Study questions: a nanobody against a YcgL domain-containing protein

The target is the YcgL domain-containing protein COC09_02890 from a Gammaproteobacteria bacterium, possibly one domain of it.

Target sequence: MTTQTERTCEIYRCSYKEGMYLYIDKKDKLDDLPDALKKKIGQPELSMTLTITAETKLANANPKAILAALDTQGFYLQMPINPIDYMQEVNEQNYFLGKESG

Starting nanobody, numbered sequentially along the chain: QVKLQESGGGLVQPGESLTLSCAVSVRDGFIVREGWYRQAPGKQREMVASILLVNRIDYLDSVKGRFTVSRDNTKNTVKLQMNSLKPEDTAIYYCNARIFEGSESYDYWGQGTQVTVSS

Folding the sequences together gives this model.
């Protein structure tokens, strides 16, 4: 098991859902991913190639989590932020906190 | 459901070989990493060998050249061939599988199989 502090990544926009992105190490091949993952992401379209370190600034993604996923599983799948699901999580948390107060 | 069953442990003399096998059963999701860890008494569990989904194989430095990990996709098993065994290889060996389910990955572990190399 080798931990790398820097990886050159290909970042693919995934057609299955707006806002879904797939990160793989440039040394790896998209075709080598399992069929179950390929079905989940739809048709990937290369969006960019980027060298990622723990300090890289990314929208809606944690670079340390990306590096860890590439090390432990060989890809990172960035899921879109769903405003409705986020609001439901916040409301559920507030509901429970209110019960503790009452 | 995810099930891991290990087999193949035992007591051997230094220089002998053992083959460990792990049958992996996955109901939902898919395997992204498989491997073998070991834990000797009083020590932390350490990775021995792993196979990533993209065909990357890593080994603990002290077992390189002696141990070989492989996967049989037709039988859904991962094997660890351990050659030239030494007393310091004595440990409980655990099969591990990392399964991607939904949007996250989780590690699953077998019950462990004892390998003892007499000193």
């Amino acid at each position: 098991m080798t931990t790398q502090t820097e990886r050159t990544c290909e970042i693919y926009r995934c057609s299955y859902k707006e806002g879904m992105y797939l990160y793989i190490d440039k040394k790896d091949k998209l075709d080598d991913l399992p069929d179950a993952l390929k079905k989940k992401i739809g048709q990937p379209e290369l969006s960019m190639t980027l060298t990622i370190t723990a300090e890289t600034k990314l929208a809606n993604a944690n670079p340390k989590a990306i590096l860890a996923a590439l090390d432990t599983q060989g890809f990172y799948l960035q899921m879109p932020i769903n405003p409705i699901d986020y609001m439901q999580e916040v409301n559920e948390q507030n509901y429970f906190l209110g019960k503790e107060s009452g | 459901q995810v099930k891991l069953q290990e087999s193949g442990g035992g007591l051997v003399q230094p220089g002998e070989s053992l083959t460990l096998s792990c049958a992996v059963s996955v109901r939902d999701g898919f395997i992204v990493r498989e491997g073998w860890y070991r834990q000797a008494p009083g020590k932390q569990r350490e990775m021995v060998a792993s196979i990533l989904l993209v065909n990357r194989i890593d080994y603990l430095d002290s077992v390189k050249g002696r141990f070989t990990v492989s996967r049989d996709n037709t039988k859904n098993t991962v094997k660890l061939q351990m050659n030239s065994l030494k007393p310091e290889d004595t440990a409980i060996y655990y099969c591990n599988a990392r399964i991607f389910e939904g949007s996250e990955s989780y590690d699953y572990w077998g019950q462990g199989t004892q390998v003892t190399v007499s000193s």

Every structure and every binding outcome below is computed by structure prediction; none has been measured.

1. Problem: Is the phenylalanine 100 to glutamine variant a weaker or stronger partner for the target? Solution: Weaker, by prediction, so the parent sequence stays. Position 100 lies in the binder's third loop. Neither design settles into a trustworthy pose, so there are no contacts to compare. The edit swaps an aromatic ring for a polar amide, but whether that causes the drop cannot be read from the models.

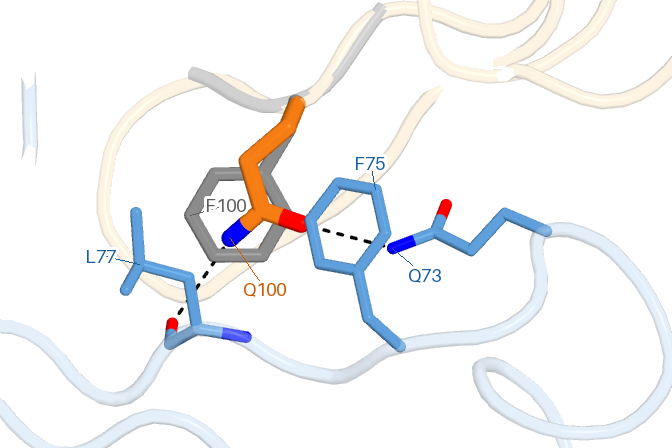
Phenylalanine 100 to glutamine, old side chain gray and new one orange, near target residues Gln73, Phe75 and Leu77 in blue. Only one of the repeated predictions is pictured each time, with dashes for its possible hydrogen bonds; the description keeps to bonds found in a majority of the models.

2. Problem: Is this binder improved by aspartate 28 to isoleucine together with arginine 98 to leucine? Solution: It appears so; the design is predicted to bind better and becomes the parent sequence. Ile28, in the first loop, has no steady contact with the target. Leu98, in the third, rests against target Gln73, at the end of a helix. Losing a charge at 98 may suit that packing, but the edits came together and neither can be credited alone.

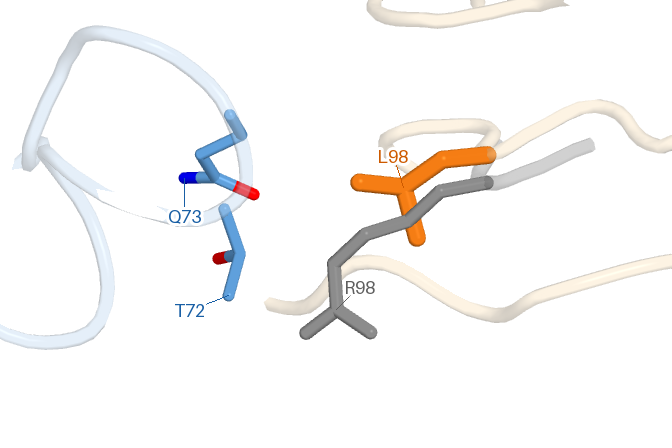
Arginine 98 to leucine, with target residues Thr72 and Gln73.

3. Problem: How would isoleucine 31 to leucine change the binder's engagement with the target? Solution: It is predicted to leave engagement about the same, and the parent sequence stays. This first-loop residue only grazes target Pro34, before and after. In the second loop, Leu53 loses its packing on target Leu33 and Gly74, and Val54 loses a backbone-to-backbone hydrogen bond with target Asp32. The two side chains are alike in size and greasiness, which may be why little changes.

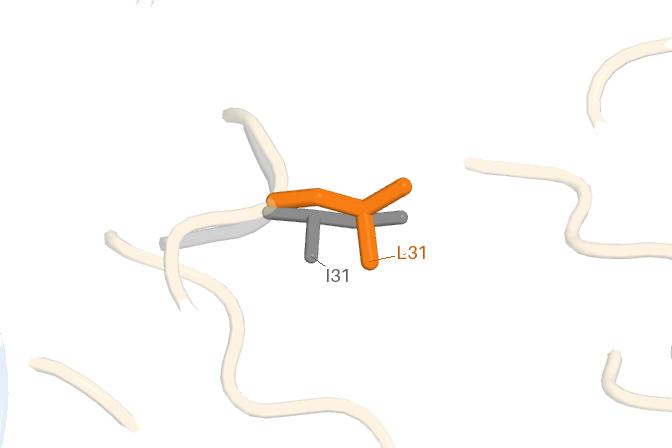
Isoleucine 31 to leucine, with no target residue close enough to be drawn.

4. Problem: Predict the direction in which valine 54 to leucine plus aspartate 58 to asparagine shifts affinity for the target. Solution: Neither direction; predicted affinity is about level, and the parent sequence stays. Both positions are in the second loop. Val54 packs on target Asp32 and shares a backbone hydrogen bond with it; Leu54 reaches target Asp28, Asp32 and Leu33. Residue 58 has no steady contact either way. The pose shifts: binder Phe30 gains target Phe75, while Arg33 loses its hydrogen bond to the backbone of target Thr72 and Leu52 loses target Gln73. Gains and losses may roughly cancel.

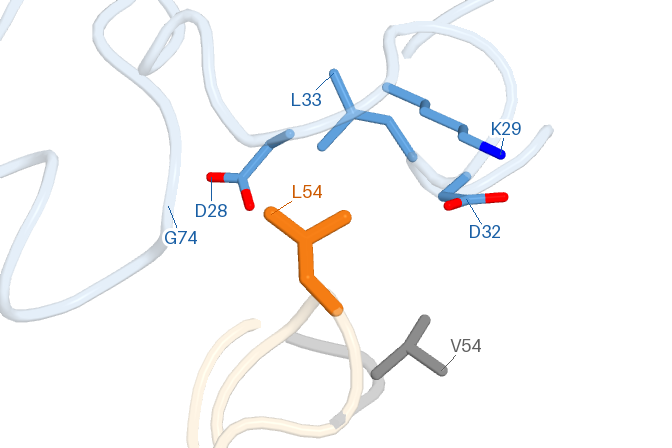
Valine 54 to leucine, the old binder laid onto the new pose, with target residues Asp28, Lys29, Asp32, Leu33 and Gly74.

5. Problem: Does leucine 98 to methionine favour binding or disfavour it? Solution: Neither, it seems; the prediction is about even and the parent sequence stays. Leu98 packs on target Gln73, whereas Met98 makes only slight contact with neighbouring Thr72. The pose moves, and Val54 gives up its backbone hydrogen bond with target Asp32. Both side chains are nonpolar and similar in size, which may explain why the exchange is tolerated.

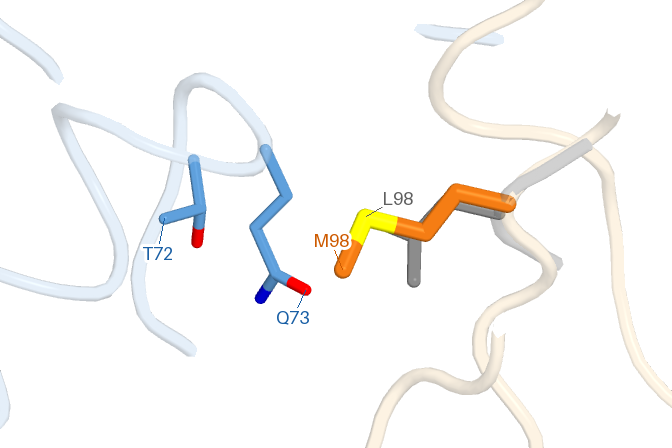
Leucine 98 to methionine, with target residues Thr72 and Gln73.

6. Problem: Were the binder to carry valine 32 to threonine and serine 105 to leucine, how would it fare against the target relative to the parent sequence? Solution: Likely far worse, so the parent sequence stays. In the parent, first-loop Val32 packs on target Gln73 and Phe75, and third-loop Ser105 hydrogen-bonds to Gln73. The variant has no reliable pose. Leucine cannot replace serine's hydrogen bond, and threonine is more polar than valine; either could contribute, and this design does not separate them.

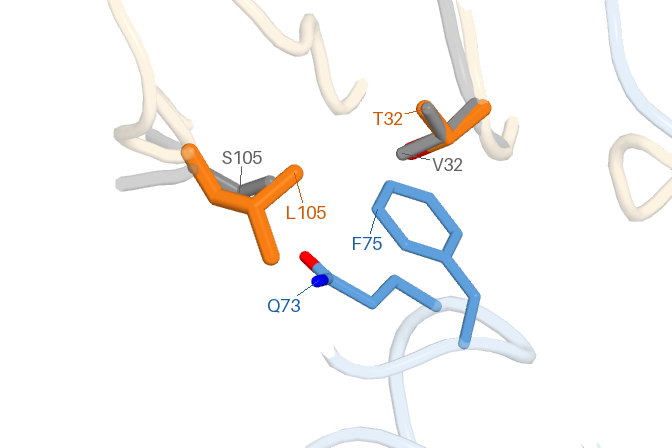
Valine 32 to threonine and serine 105 to leucine, laid onto the earlier design's pose, with target residues Gln73 and Phe75.

7. Problem: Is the isoleucine 99 to valine variant a weaker or stronger partner for the target? Solution: Apparently neither; it is predicted to bind about as well, and the parent sequence stays. Residue 99 is in the third loop, yet it has no steady contact with the target as isoleucine or as valine. Trimming a nonpolar side chain slightly where nothing is touched would be expected to matter little.

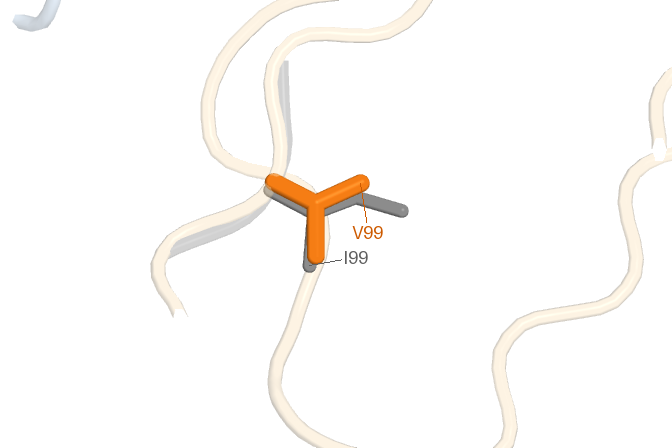
Isoleucine 99 to valine, with no target residue close enough to be drawn.

8. Problem: Is this binder improved by serine 105 to lysine? Solution: It appears not; binding is predicted to worsen greatly, and the parent sequence stays. This edit stands alone, so the loss belongs to position 105. Ser105 hydrogen-bonds to target Gln73; with lysine, no dependable pose remains. Lysine is much longer and carries a charge, and probably does not fit where a small hydroxyl does.

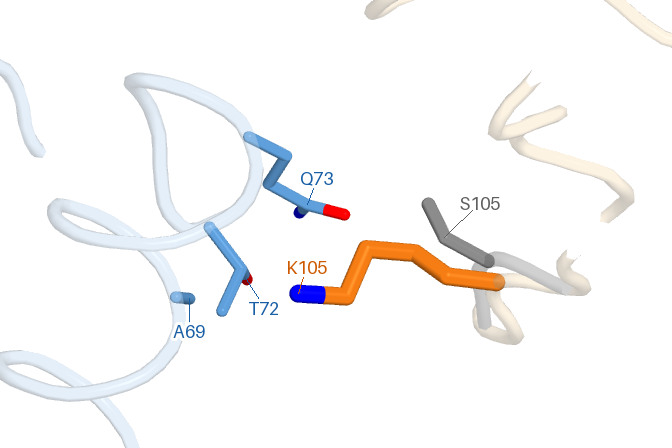
Serine 105 to lysine, laid onto the earlier design's pose, with target residues Ala69, Thr72 and Gln73.

9. Problem: How would asparagine 55 to aspartate with serine 105 to aspartate change the binder's engagement with the target? Solution: It is predicted to weaken engagement severely, and the parent sequence stays. Second-loop Asn55 packs on and hydrogen-bonds to target Asp32, while Ser105 bonds to target Gln73. Neither contact survives in a credible pose. An aspartate at 55 would probably be repelled by the like charge of Asp32, but the share owed to each edit is unknown.

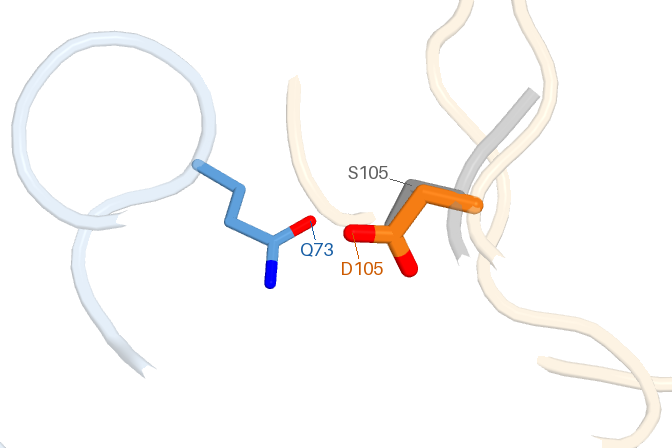
Serine 105 to aspartate, laid onto the earlier design's pose, with target residue Gln73.

10. Problem: Predict the direction in which leucine 52 to lysine plus leucine 98 to tyrosine shifts affinity for the target. Solution: Downward; predicted affinity drops sharply, and the parent sequence stays. Leu52, in the second loop, and Leu98, in the third, both pack on target Gln73. The variant yields no convincing pose. Lysine brings a charge and tyrosine a bulky ring to a spot served by two leucines; either may be at fault.

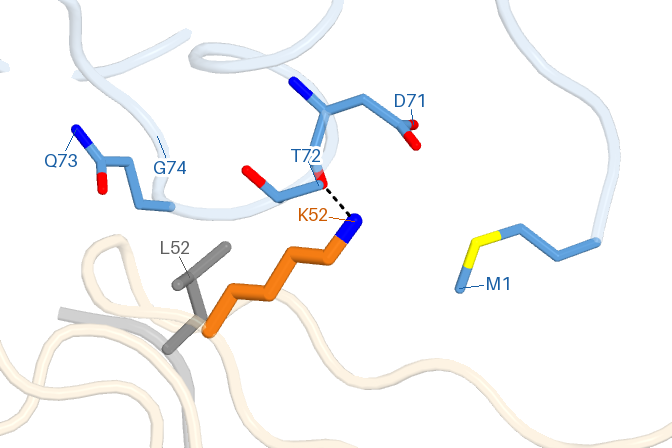
Leucine 52 to lysine, with target residues Met1, Asp71, Thr72, Gln73 and Gly74.

11. Problem: Does leucine 53 to valine favour binding or disfavour it? Solution: Neither, it seems; predicted binding is about equal, and the parent sequence stays. Second-loop Leu53 packs on target Leu33, Pro34, Gly74 and Phe75, while the shorter Val53 keeps only Pro34. Nearby, Val54 leaves target Asp32 for Asp28 and Gly74, and Arg56 gains a hydrogen bond to the backbone of target Leu70. The new contacts may offset those lost.

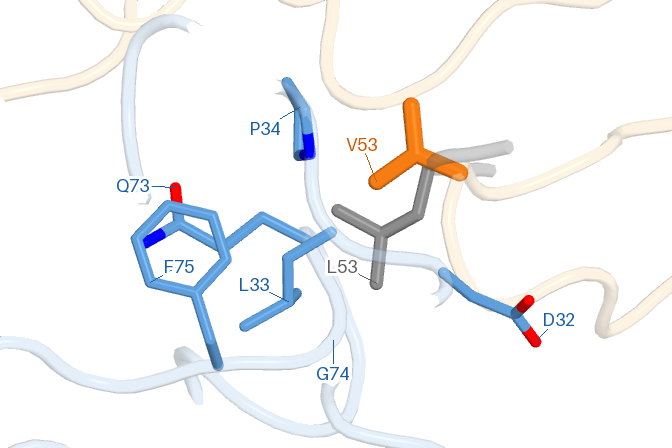
Leucine 53 to valine, with target residues Asp32, Leu33, Pro34, Gln73, Gly74 and Phe75.

12. Problem: Were the binder to carry phenylalanine 30 to threonine and glycine 102 to arginine, how would it fare against the target relative to the parent sequence? Solution: Likely better, and it becomes the parent sequence. First-loop Phe30 packs on target Pro34, Ala36 and Leu37; Thr30 just brushes Ala36. Third-loop residue 102 makes only marginal contact with target Lys40 either way. The pose shifts, Gly29 forms backbone-to-backbone hydrogen bonds with target Asp35 and Ala36, and Phe100 packs on Ala36. Removing the bulky ring may allow this closer approach, though the edits are not separated.

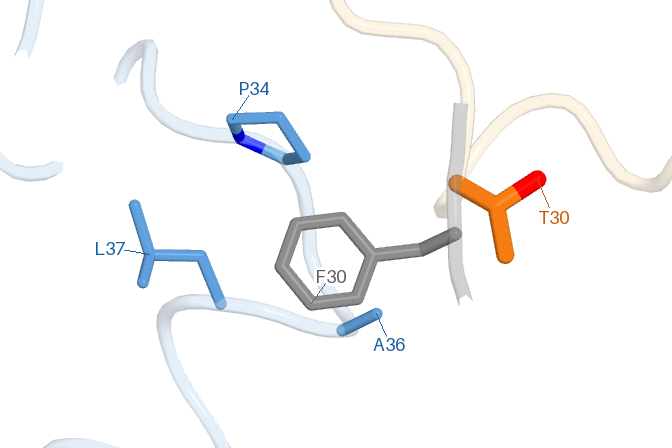
Phenylalanine 30 to threonine, with target residues Pro34, Ala36 and Leu37.

13. Problem: Is the variant with glycine 29 to lysine and serine 105 to glutamine a weaker or stronger partner for the target? Solution: Much weaker, by prediction; the parent sequence stays. Gly29 holds backbone hydrogen bonds with target Asp35 and Ala36, and Ser105 bonds to target Gln73. No firm pose is left. A long side chain at 29 may obstruct that close backbone contact, and glutamine is bulkier than serine, but the blame cannot be divided.

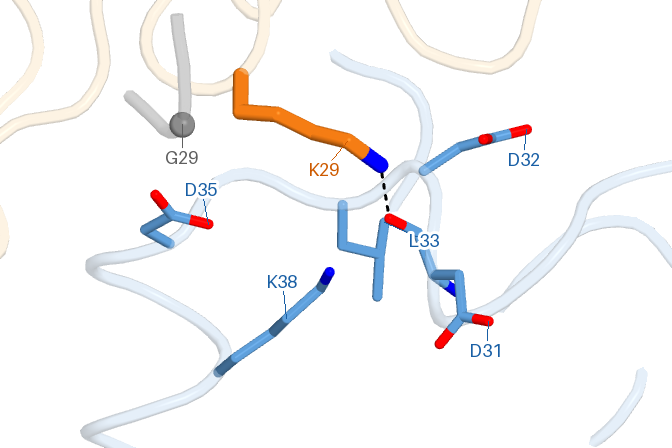
Glycine 29 to lysine, with target residues Asp31, Asp32, Leu33, Asp35 and Lys38.

14. Problem: Is this binder improved by leucine 53 to alanine? Solution: It appears so; binding is predicted to be better, and this design becomes the parent sequence. Leu53 packs on target Pro34 and Gly74; Ala53 keeps Pro34 alone, while neighbouring Val54 picks up target Asp28. The smaller side chain may let the second loop sit more comfortably, although the contacts alone hardly account for a gain.

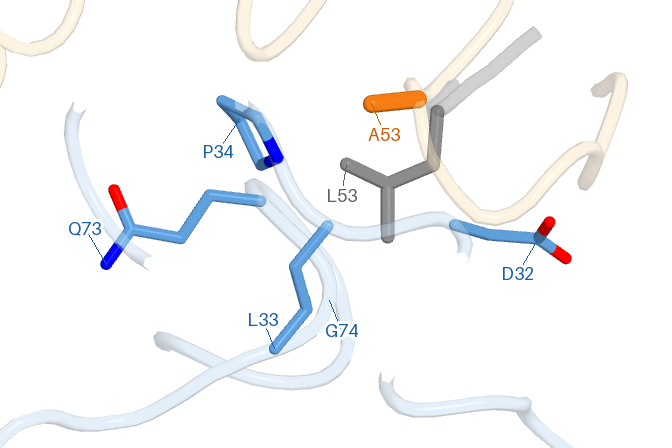
Leucine 53 to alanine, with target residues Asp32, Leu33, Pro34, Gln73 and Gly74.

15. Problem: How would leucine 52 to serine with leucine 98 to isoleucine change the binder's engagement with the target? Solution: It is predicted to weaken engagement drastically, and the parent sequence stays. Leu52 packs on target Gln73, while Leu98 now touches Thr72 and Gln73 only lightly. The variant has no trustworthy pose. Serine gives up most of leucine's nonpolar surface, a likelier cause than the mild change at 98, but this remains an inference.

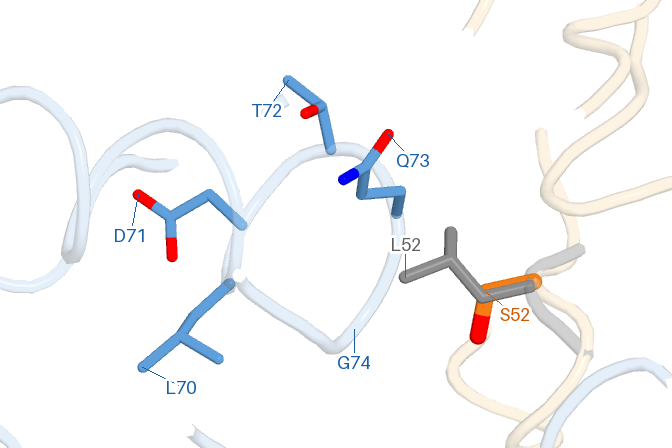
Leucine 52 to serine, with target residues Leu70, Asp71, Thr72, Gln73 and Gly74.

16. Problem: Predict the direction in which phenylalanine 100 to asparagine shifts affinity for the target. Solution: Downward; predicted affinity falls steeply, and the parent sequence stays. Phe100 packs on target Ala36, Leu37, Lys40, Phe75 and Leu77, a largely nonpolar patch. Asn100 has no steady contact there. A small polar side chain probably cannot replace the ring, and here the edit stands alone.

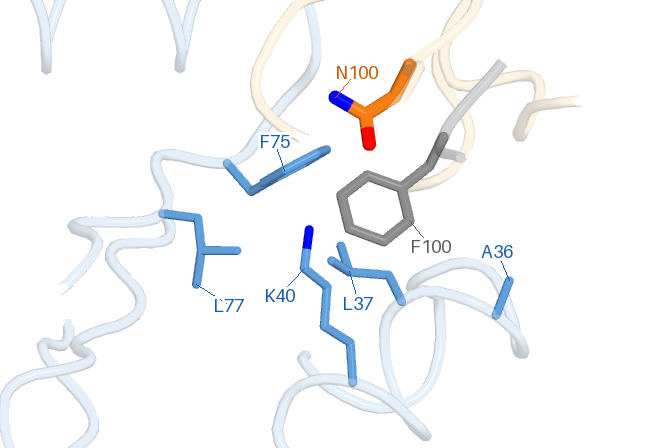
Phenylalanine 100 to asparagine, with target residues Ala36, Leu37, Lys40, Phe75 and Leu77.

17. Problem: Does isoleucine 31 to leucine, now made in the current parent sequence, favour binding or disfavour it? Solution: Favours it, by prediction, and the design becomes the parent sequence. Residue 31 still merely grazes target Pro34. Elsewhere, Val54 gains target Gly74, and Arg56 packs on target Asp71 but loses its salt bridge with Asp28. These contacts do not clearly explain the gain. The same edit made no difference in an earlier parent, so its effect seems to depend on the surrounding sequence.

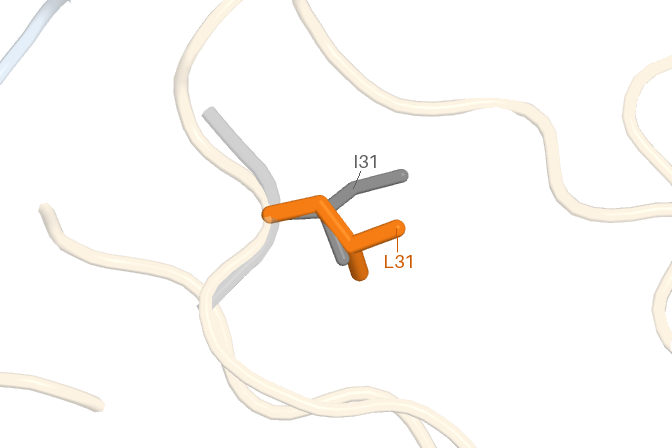
Isoleucine 31 to leucine, with no target residue close enough to be drawn.

The design from problem 17 is the overall best, predicted to bind far better than the starting nanobody.

Final binder sequence: QVKLQESGGGLVQPGESLTLSCAVSVRIGTLVREGWYRQAPGKQREMVASILAVNRIDYLDSVKGRFTVSRDNTKNTVKLQMNSLKPEDTAIYYCNALIFERSESYDYWGQGTQVTVSS

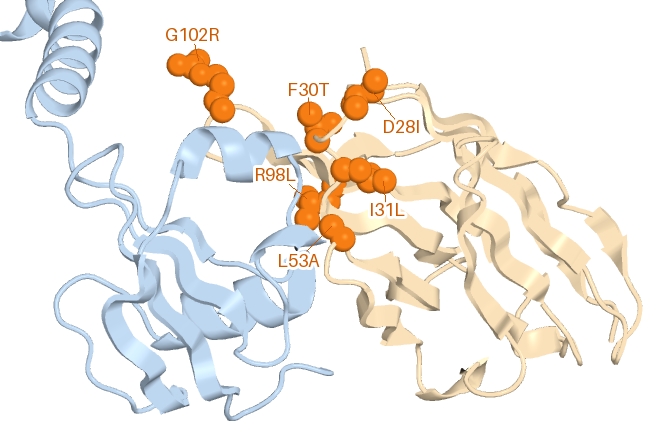
The whole final complex, target pale blue and binder pale orange, with side chains that differ from the start as orange spheres.

What this target wants from a binder, so far as the predictions favor anything, is a nonpolar core framed by a few exact polar contacts. Position 100 needs a large aromatic side chain for the patch around target Ala36, Leu37, Phe75 and Leu77; both polar replacements are predicted to hurt. Position 105 favors a small serine that can bond to target Gln73. Lysine alone is ruinous there, and leucine, aspartate and glutamine each appear in failed designs, though always beside another edit. Leucine at 52 looks important for packing on Gln73, since both designs lacking it fail, again with a second edit present. Position 98 accepts leucine or methionine.

Glycine at 29, valine at 32 and asparagine at 55 are best kept, with less certainty, because each was changed only in company. At 53, small is enough: valine is neutral and alanine helps. Avoid adding negative charge opposite target Asp32, and avoid charge or bulk where the binder meets Gln73.